The target is a (2Fe-2S) ferredoxin domain-containing protein from Planctomycetota.

Target sequence: MTSDQDSAAPAAPLTTKVKPPAQILFCKGCCCGKTERGLPEVPVDRLKAIWKSEKLNKGVQLTISGCLGPCDLPNVAVVVTPQGTEWYGRLDGDAHYDAIIDWARACLAEGSALPMPKSLEPNRFERF

Starting nanobody, numbered sequentially along the chain: QVQLQESGGGLVQAGGSLRLSCAASGRTSSILSMGWFRQAPGKEREFVAAITLRRGLTYDADSVKGRFAISRDNAKNTVYLQMNSLKPEDTAVYYCAALESPYGFLSVEGYDYWGQGTQVTVSS

In silico complex, binder last:
């Protein structure tokens, strides 16, 4: 019996030139950002403006996503790094988003994926 | 363990310029950012400018953008604040500060070490 895998060389992995040290995805949709339902705002315009003016994508890629799944914990964000993912829920108000922006500034300044500030530890949850 | 010494303050007419200096001494190798803050009478201390020492990124408050520039000389552990087109509203005590953490370099609460301050007075 021959193995078909022995007859083919593995393809070179795809690469990209855009390699920020981290990515953050903010849930917007489903329950996240539904102020008409009494749920907290996701400050999308503010986040985009700061990311643009301070060029934060070079440190942390900003992605505004549709629903990320955990509808019982609005508002949700996910941090993606080479070490894995971290999930944050019940984000509400300026203090939480200011801490995230400060984290992104630190990642840019250091050129590496830094831990989220300790003030957001209560918002961390296990997704899986 | 880190000492900061400001210099360069004084009285200047509106439209004029000043250059503030801040020399850091002591155990300076752990400093990641340095900044300038100011406090006008009756107001809270506020951010003016910061520089990150590893990558040299600079940040300016909106109220001084285009008029003030922070810079550094790492060989002397000194940062400068070049202040141009000065306005009476810039009158304040200016403080140099240094930070050993990568977090919080745009806020007063983030900074670990402070100088004694230098007065800048801008007359009309």
């Amino acid at each position: 019996m021959t193995s078909d895998q022995d007859s083919a060389a593995p393809a070179a992995p795809l690469t990209t030139k855009v390699k920020p040290p981290a990515q953050i995805l903010f849930c917007k949709g489903c329950c996240c950002g539904k102020t008409e339902r009494g749920l907290p705002e996701v400050p999308v315009d503010r986040l985009k403006a700061i990311w643009k003016s301070e060029k934060l994508n070079k440190g942390v890629q900003l992605t505004i996503s549709g629903c990320l799944g955990p509808c019982d914990l609005p508002n949700v964000a996910v941090v993606v790094t080479p070490q894995g993912t971290e999930w944050y829920g019940r984000l509400d108000g300026d203090a939480h988003y200011d801490a995230i922006i400060d984290w992104a500034r630190a990642c840019l300044a250091e050129g590496s994926a830094l831990p989220m500030p300790k003030s957001l530890e209560p918002n961390r949850f296990e997704r899986f | 363990q880190v000492q900061l010494q400001e210099s360069g303050g004084g009285l200047v007419q509106a439209g004029g310029s000043l250059r503030l200096s801040c020399a850091a001494s002591g155990r300076t190798s752990s400093i990641l950012s340095m900044g300038w803050f100011r406090q006008a009478p009756g107001k809270e201390r506020e951010f003016v400018a910061a520089i990150t020492l590893r990558r040299g990124l600079t940040y300016d408050a909106d109220s001084v953008k285009g008029r003030f520039a922070i810079s550094r000389d790492n060989a002397k552990n000194t940062v400068y604040l070049q202040m141009n087109s000065l306005k009476p509203e810039d009158t304040a005590v200016y403080y140099c500060a240094a930070l050993e953490s990568p977090y919080g370099f745009l806020s007063v609460e983030g900074y670990d070490y402070w100088g004694q301050g230098t007065q800048v007075t801008v007359s009309s």

All structures and outcomes here are computed predictions, not laboratory measurements.

## Ile31Thr and Gly104Tyr

Ile31Thr with Gly104Tyr likely makes a better binder than the starting design. Binder position 31, in CDR1, has no stable target contact before or after. In CDR3, Gly104's backbone hydrogen bond to target Asp102 gives way to a tyrosine lying against Asp102 and Pro117. The added surface may help, although the two swaps are not tested separately. Both carry forward.

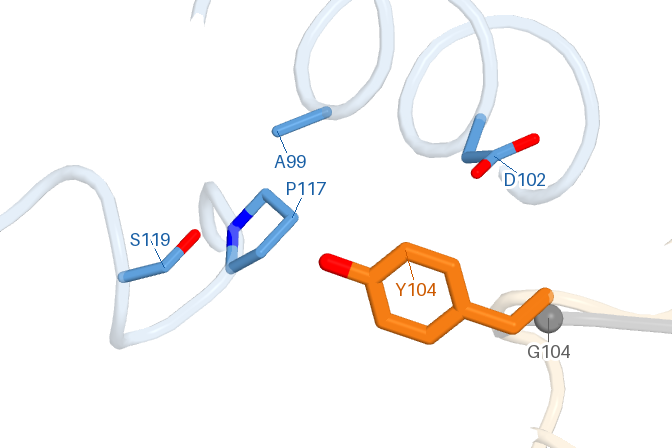
Gly104Tyr near target Asp102 and Pro117, with the old side chain gray, the new one orange and target residues blue. In every panel, a dashed line is a polar contact in that particular model; the text follows the consensus of the predictions, so the two can differ.

## Thr52Ser and Leu106Phe

When Thr52Ser and Leu106Phe are modeled together, the complex is strongly destabilized. In the running best, CDR2's Thr52 rests on target Ala109 and CDR3's Leu106 on target Arg105. The mutant has no reliable placement on the target. Either the lost methyl group or the bulkier ring could be responsible.

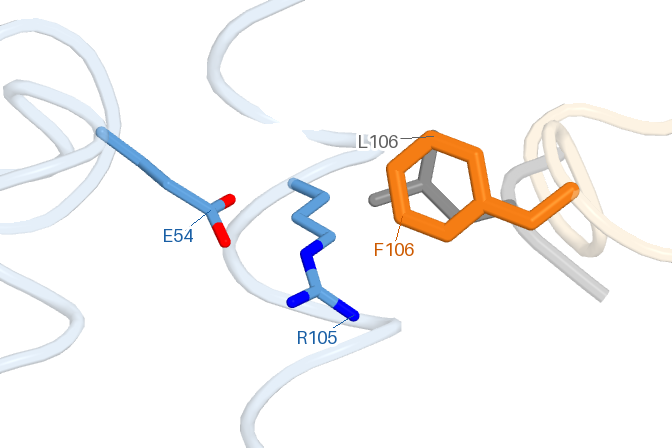
Leu106Phe near target Glu54 and Arg105.

## Phe105Lys

When Phe105Lys is introduced into the running best, predicted binding declines sharply. The CDR3 phenylalanine covers target Arg105 and Ala109 along a helix, and the model cannot dock the lysine mutant convincingly. The swap probably forfeits nonpolar packing while bringing a positive charge close to the target's arginine.

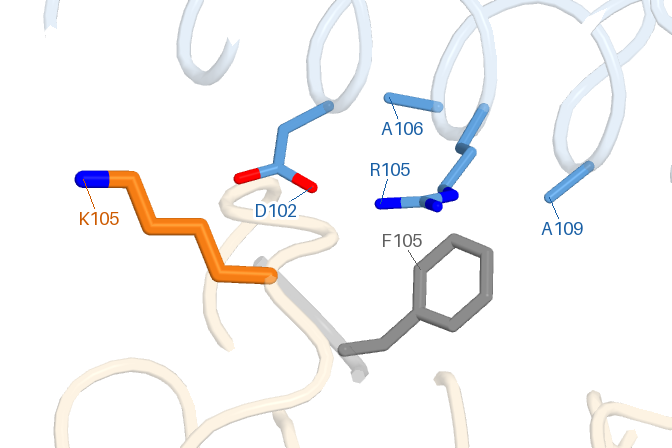
Phe105Lys laid onto the earlier design's pose, near target Arg105 and Ala109.

## Leu57Arg and Tyr104Ala

For predicted binding, Leu57Arg with Tyr104Ala is highly detrimental. CDR2's Leu57 sits against target Leu108; arginine keeps that contact, reaches Ala109 and hydrogen-bonds to the Leu108 backbone, while binder Arg55 loses its own bond there. Ala104 only grazes target Asp102 and leaves Pro117. New packing by binder Arg55 on target Glu110 and binder Tyr103 on target Trp103 apparently does not compensate.

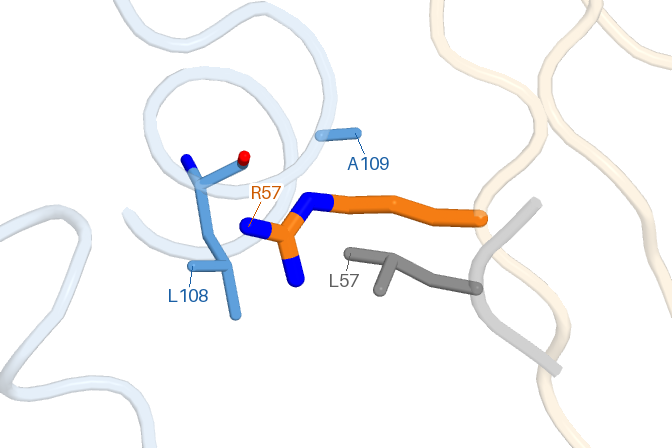
Leu57Arg near target Leu108 and Ala109.

## Leu57Arg

Leu57Arg alone likely gives a poorer binder than the running best. Arginine still lies against target Leu108, but binder Arg55 again loses its backbone hydrogen bond while gaining contact with target Glu110, and binder Tyr104 leaves target Pro117. Leucine seems the better partner for this nonpolar spot. The milder decline suggests that Tyr104Ala adds to the previous mutant's penalty.

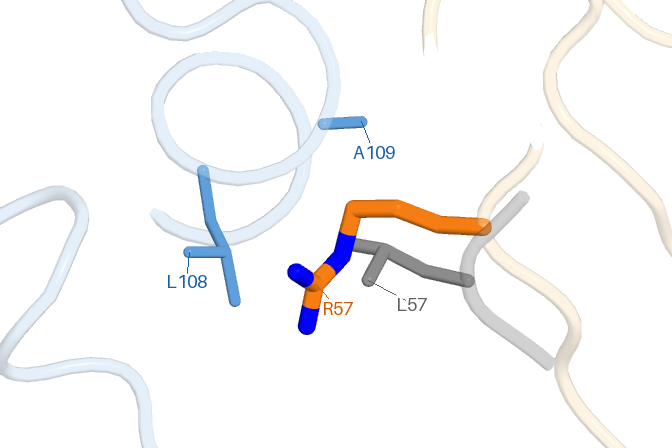
Leu57Arg beside target Leu108 and Ala109.

## Leu32Lys

When Leu32Lys is modeled, the complex is stabilized. CDR1's leucine only brushes target Glu110, whereas lysine forms a salt bridge with it, the likely source of the gain. Binder Arg54 trades its own Glu110 salt bridge for a hydrogen bond to that residue's backbone. Binder Tyr104 gains a backbone hydrogen bond to target Asp102 and loses contact with Pro117. The swap joins the running best.

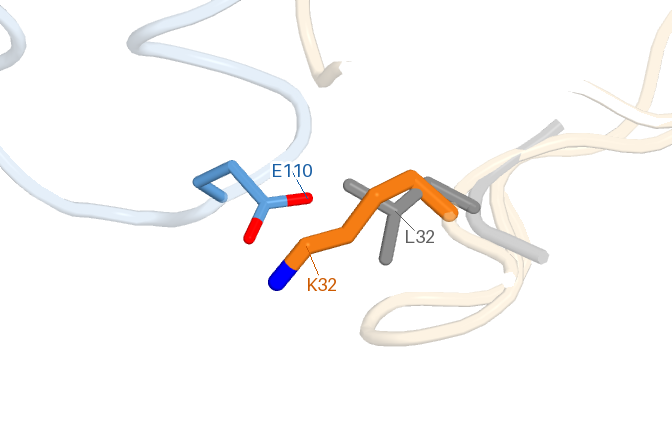
Leu32Lys beside target Glu110.

## Arg55Trp and Tyr59Ile

With Arg55Trp and Tyr59Ile introduced into CDR2, predicted binding falls steeply. Arg55 normally hydrogen-bonds to the target's Leu108 backbone and leans on Ala109, while Tyr59 just skims target Glu54 and Leu108. No dependable complex emerges. Arg55 has more contacts to lose, but this pair cannot assign the effect to either swap.

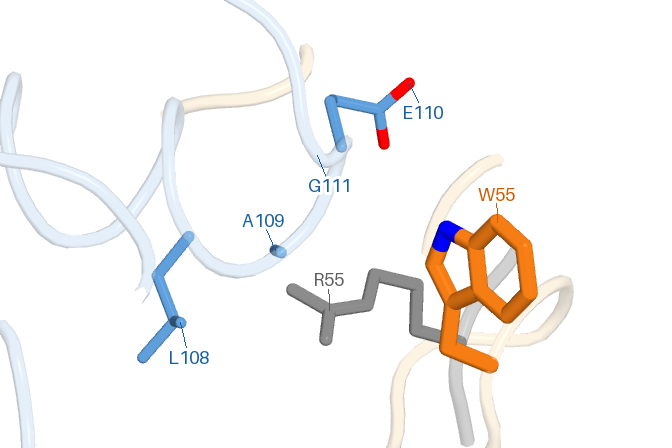
Arg55Trp laid onto the earlier design's pose, near target Leu108, Ala109, Glu110 and Gly111.

## Pro102Glu

Pro102Glu is predicted to be very detrimental to binding. CDR3's proline nestles against target Glu110 and Leu114. Glutamate keeps both contacts but places its negative charge near Glu110, and binder Lys32 loses its salt bridge. Repulsion probably contributes, as may the loss of proline's compact, rigid ring.

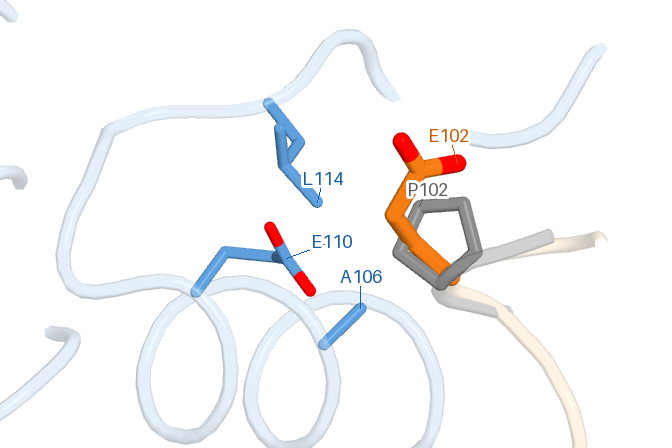
Pro102Glu near target Ala106, Glu110 and Leu114.

## Gly110Ala

Gly110Ala in the binder is likely an improvement on the running best. Neither residue at this CDR3 position holds a lasting contact with the target, and binder Tyr104 loses its backbone hydrogen bond to target Asp102. The contacts do not explain the gain, though alanine might stiffen the loop. The swap is kept.

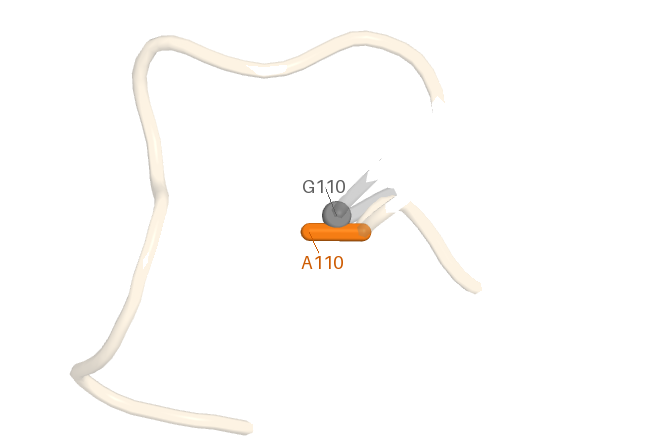
Gly110Ala in the binder, with no target residue close enough to be drawn.

## Leu106Asp

When Leu106Asp is modeled, the complex is severely destabilized. The binder's leucine lies along target Arg105, and the aspartate mutant has no well-defined binding position. Although an acid might seem a natural partner for arginine, this site appears to prefer nonpolar packing, and target Asp102 nearby could repel a negative charge.

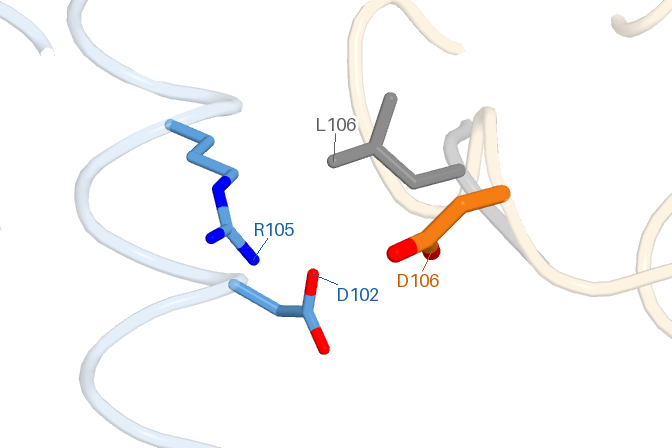
Leu106Asp laid onto the earlier design's pose, near target Asp102 and Arg105.

## Pro102Tyr

When Pro102Tyr enters the running best, predicted binding drops substantially. Tyrosine retains proline's contact with target Glu110 but exchanges Leu114 for Ala106 and Ala109. Binder Arg55 and Phe105 both lose Ala109, and binder Arg54 stops packing against Glu110, though binder Tyr59 gains contact with target Glu54. The large ring seems to displace its neighbors. Together with the glutamate result, this suggests that proline's size and shape matter.

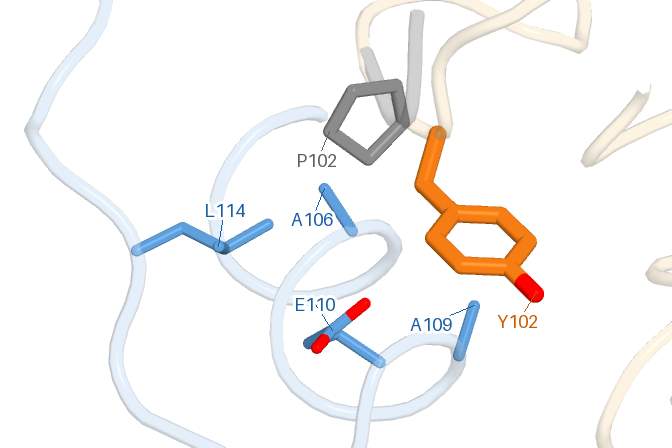
Pro102Tyr near target Ala106, Ala109, Glu110 and Leu114.

## Tyr103Met

In terms of predicted binding, Tyr103Met is strongly detrimental. This CDR3 tyrosine spans the target's helix and adjoining loop, touching Ala106, Leu114 and Pro117 and hydrogen-bonding to the Pro115 backbone. With methionine, the binder's placement becomes uncertain. A flexible side chain lacking both ring and hydroxyl probably cannot provide the same anchor.

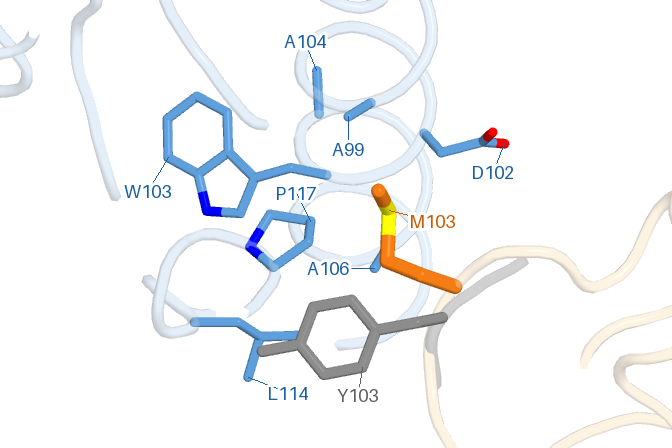
Tyr103Met laid onto the earlier design's pose, near target Ala106, Leu114 and Pro117.

## Tyr104Phe

Tyr104Phe in the binder is likely on par with the running best. Phenylalanine preserves the packing against target Asp102, adds a backbone hydrogen bond to it and reaches Pro117. The hydroxyl therefore looks dispensable, with the ring supplying the useful surface. The extra contacts bring no clear advantage, and tyrosine stays.

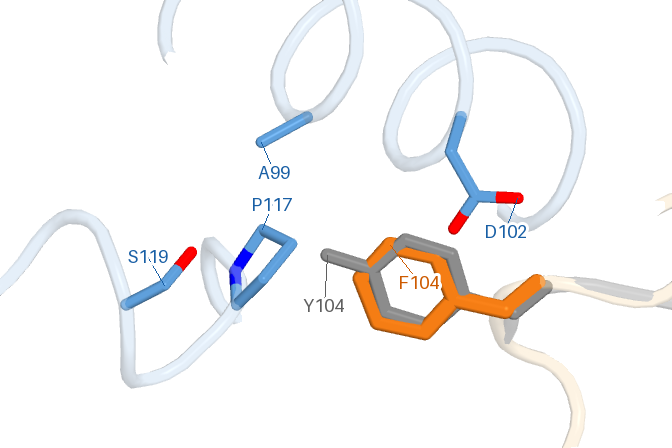
Tyr104Phe near target Asp102 and Pro117.

## Arg54Asn and Phe105Arg

When Arg54Asn and Phe105Arg are modeled together, the complex is greatly destabilized. In the running best, CDR2's Arg54 again forms a salt bridge with target Glu110, and Phe105 covers target Arg105 and Ala109. The mutant yields no trustworthy arrangement. The result agrees with Phe105Lys in disfavoring a positive charge there, but the lost salt bridge could also contribute.

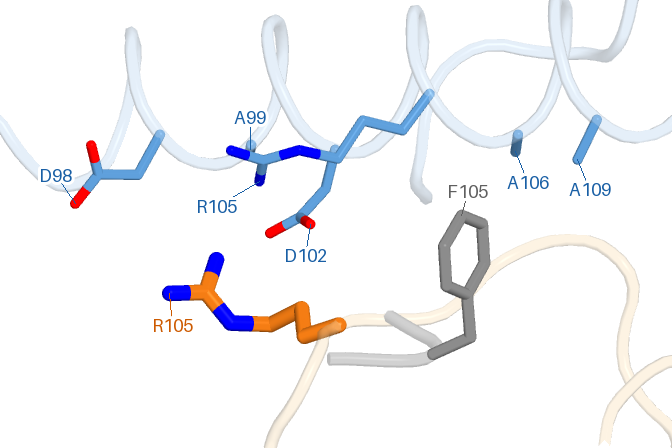
Phe105Arg laid onto the earlier design's pose, near target Asp102, Arg105 and Ala109.

## Lys32Arg and Tyr59Gly

When Lys32Arg and Tyr59Gly are introduced, predicted binding weakens greatly. The binder's Lys32 pairs with target Glu110, while its Tyr59 lies at the fringe, near target Glu54 and Leu108. The model cannot place the mutant reliably. Arginine preserves the charge but changes its geometry, and glycine could loosen the binder's structure; their effects remain unresolved.

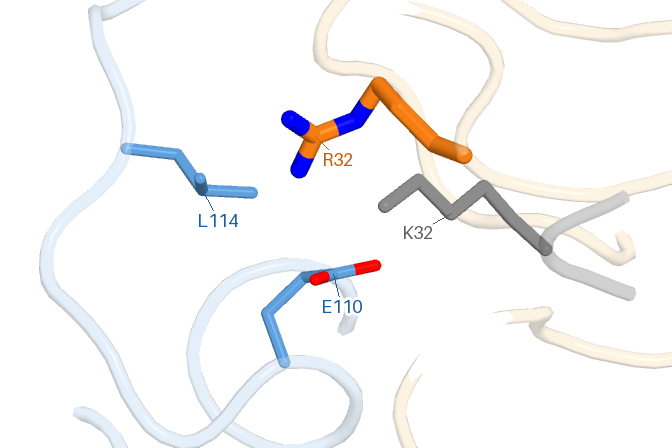
Lys32Arg near target Glu110 and Leu114.

## Arg55Leu

For binding the target, Arg55Leu is expected to be highly detrimental. The binder's arginine rests on target Leu108 and Ala109 and hydrogen-bonds to the Leu108 backbone. The leucine mutant finds no convincing fit. Like tryptophan in the earlier pair, leucine lacks arginine's flexible reach and charged tip, suggesting that nonpolar surface alone is insufficient here.

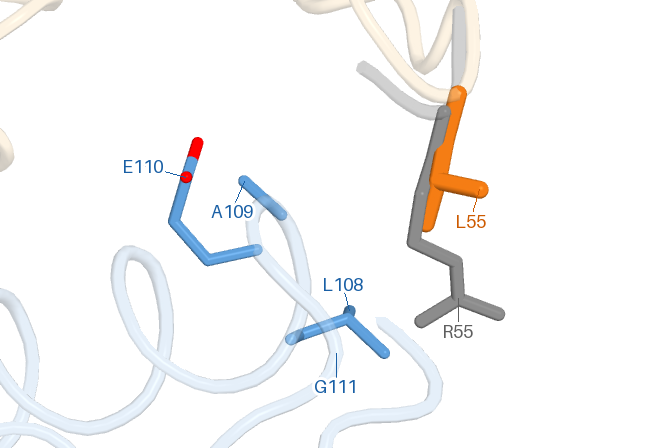
Arg55Leu laid onto the earlier design's pose, near target Leu108, Ala109, Glu110 and Gly111.

## Tyr104Ile and Leu106Phe

Tyr104Ile with Leu106Phe likely makes a far poorer binder than the running best. The original side chains lie against target Asp102 and Arg105, respectively, and the mutant's position on the target is unclear. Both mutants containing Leu106Phe fare badly, but each carries another swap, and losing the ring at binder position 104 may also matter.

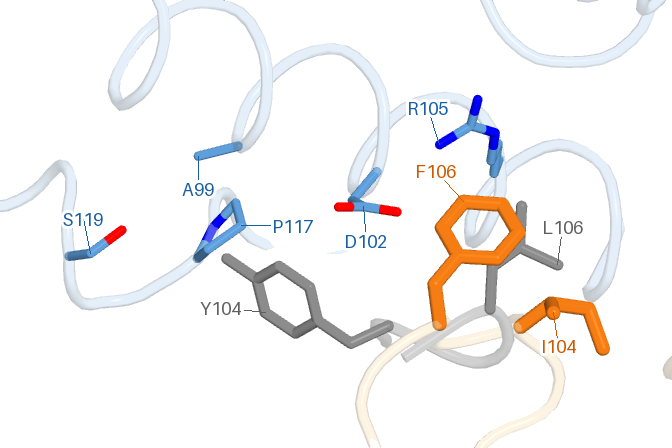
Tyr104Ile and Leu106Phe laid onto the earlier design's pose, near target Asp102, Arg105 and Pro117.

## The final design and the target's preferences

The best design overall combines Ile31Thr, Leu32Lys, Gly104Tyr and Gly110Ala. It has a confidently modeled interface and is predicted to bind far better than the starting nanobody.

Final sequence: QVQLQESGGGLVQAGGSLRLSCAASGRTSSTKSMGWFRQAPGKEREFVAAITLRRGLTYDADSVKGRFAISRDNAKNTVYLQMNSLKPEDTAVYYCAALESPYYFLSVEAYDYWGQGTQVTVSS

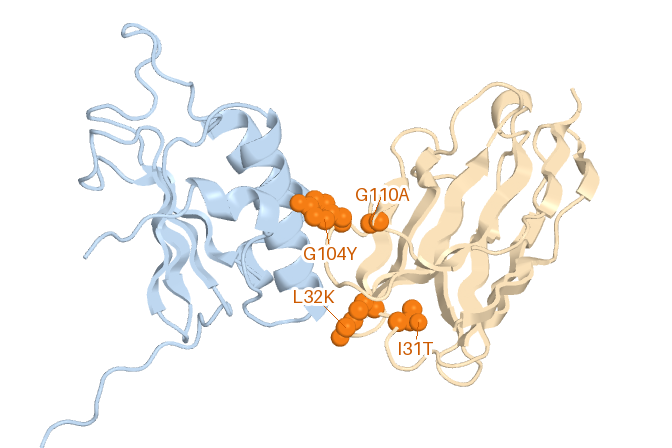
The final complex, with the target pale blue, the binder pale orange and side chains that differ from the start as orange spheres.

The predictions favor a binder that covers the target's helix from Asp102 to Glu110 and the following loop. In CDR3, they favor compact proline at 102, tyrosine at 103 to span helix and loop, and either tyrosine or phenylalanine at 104. Nonpolar Phe105 and Leu106 suit the surface around target Arg105. Away from the interface, alanine is preferred to glycine at binder position 110.

Target Glu110 favors positive partners, supplied by binder Lys32 and Arg54. Target Leu108 and Ala109 are well served by binder Thr52 and Leu57, together with Arg55 and its hydrogen bond to the target backbone.

The predictions argue against glutamate or a bulky ring at binder position 102, methionine at 103, positive charge at 105, aspartate at 106, arginine at 57 and leucine at 55. Evidence against changing binder Thr52, Arg54 or Tyr59, or placing phenylalanine at 106, is less certain because it comes only from paired swaps.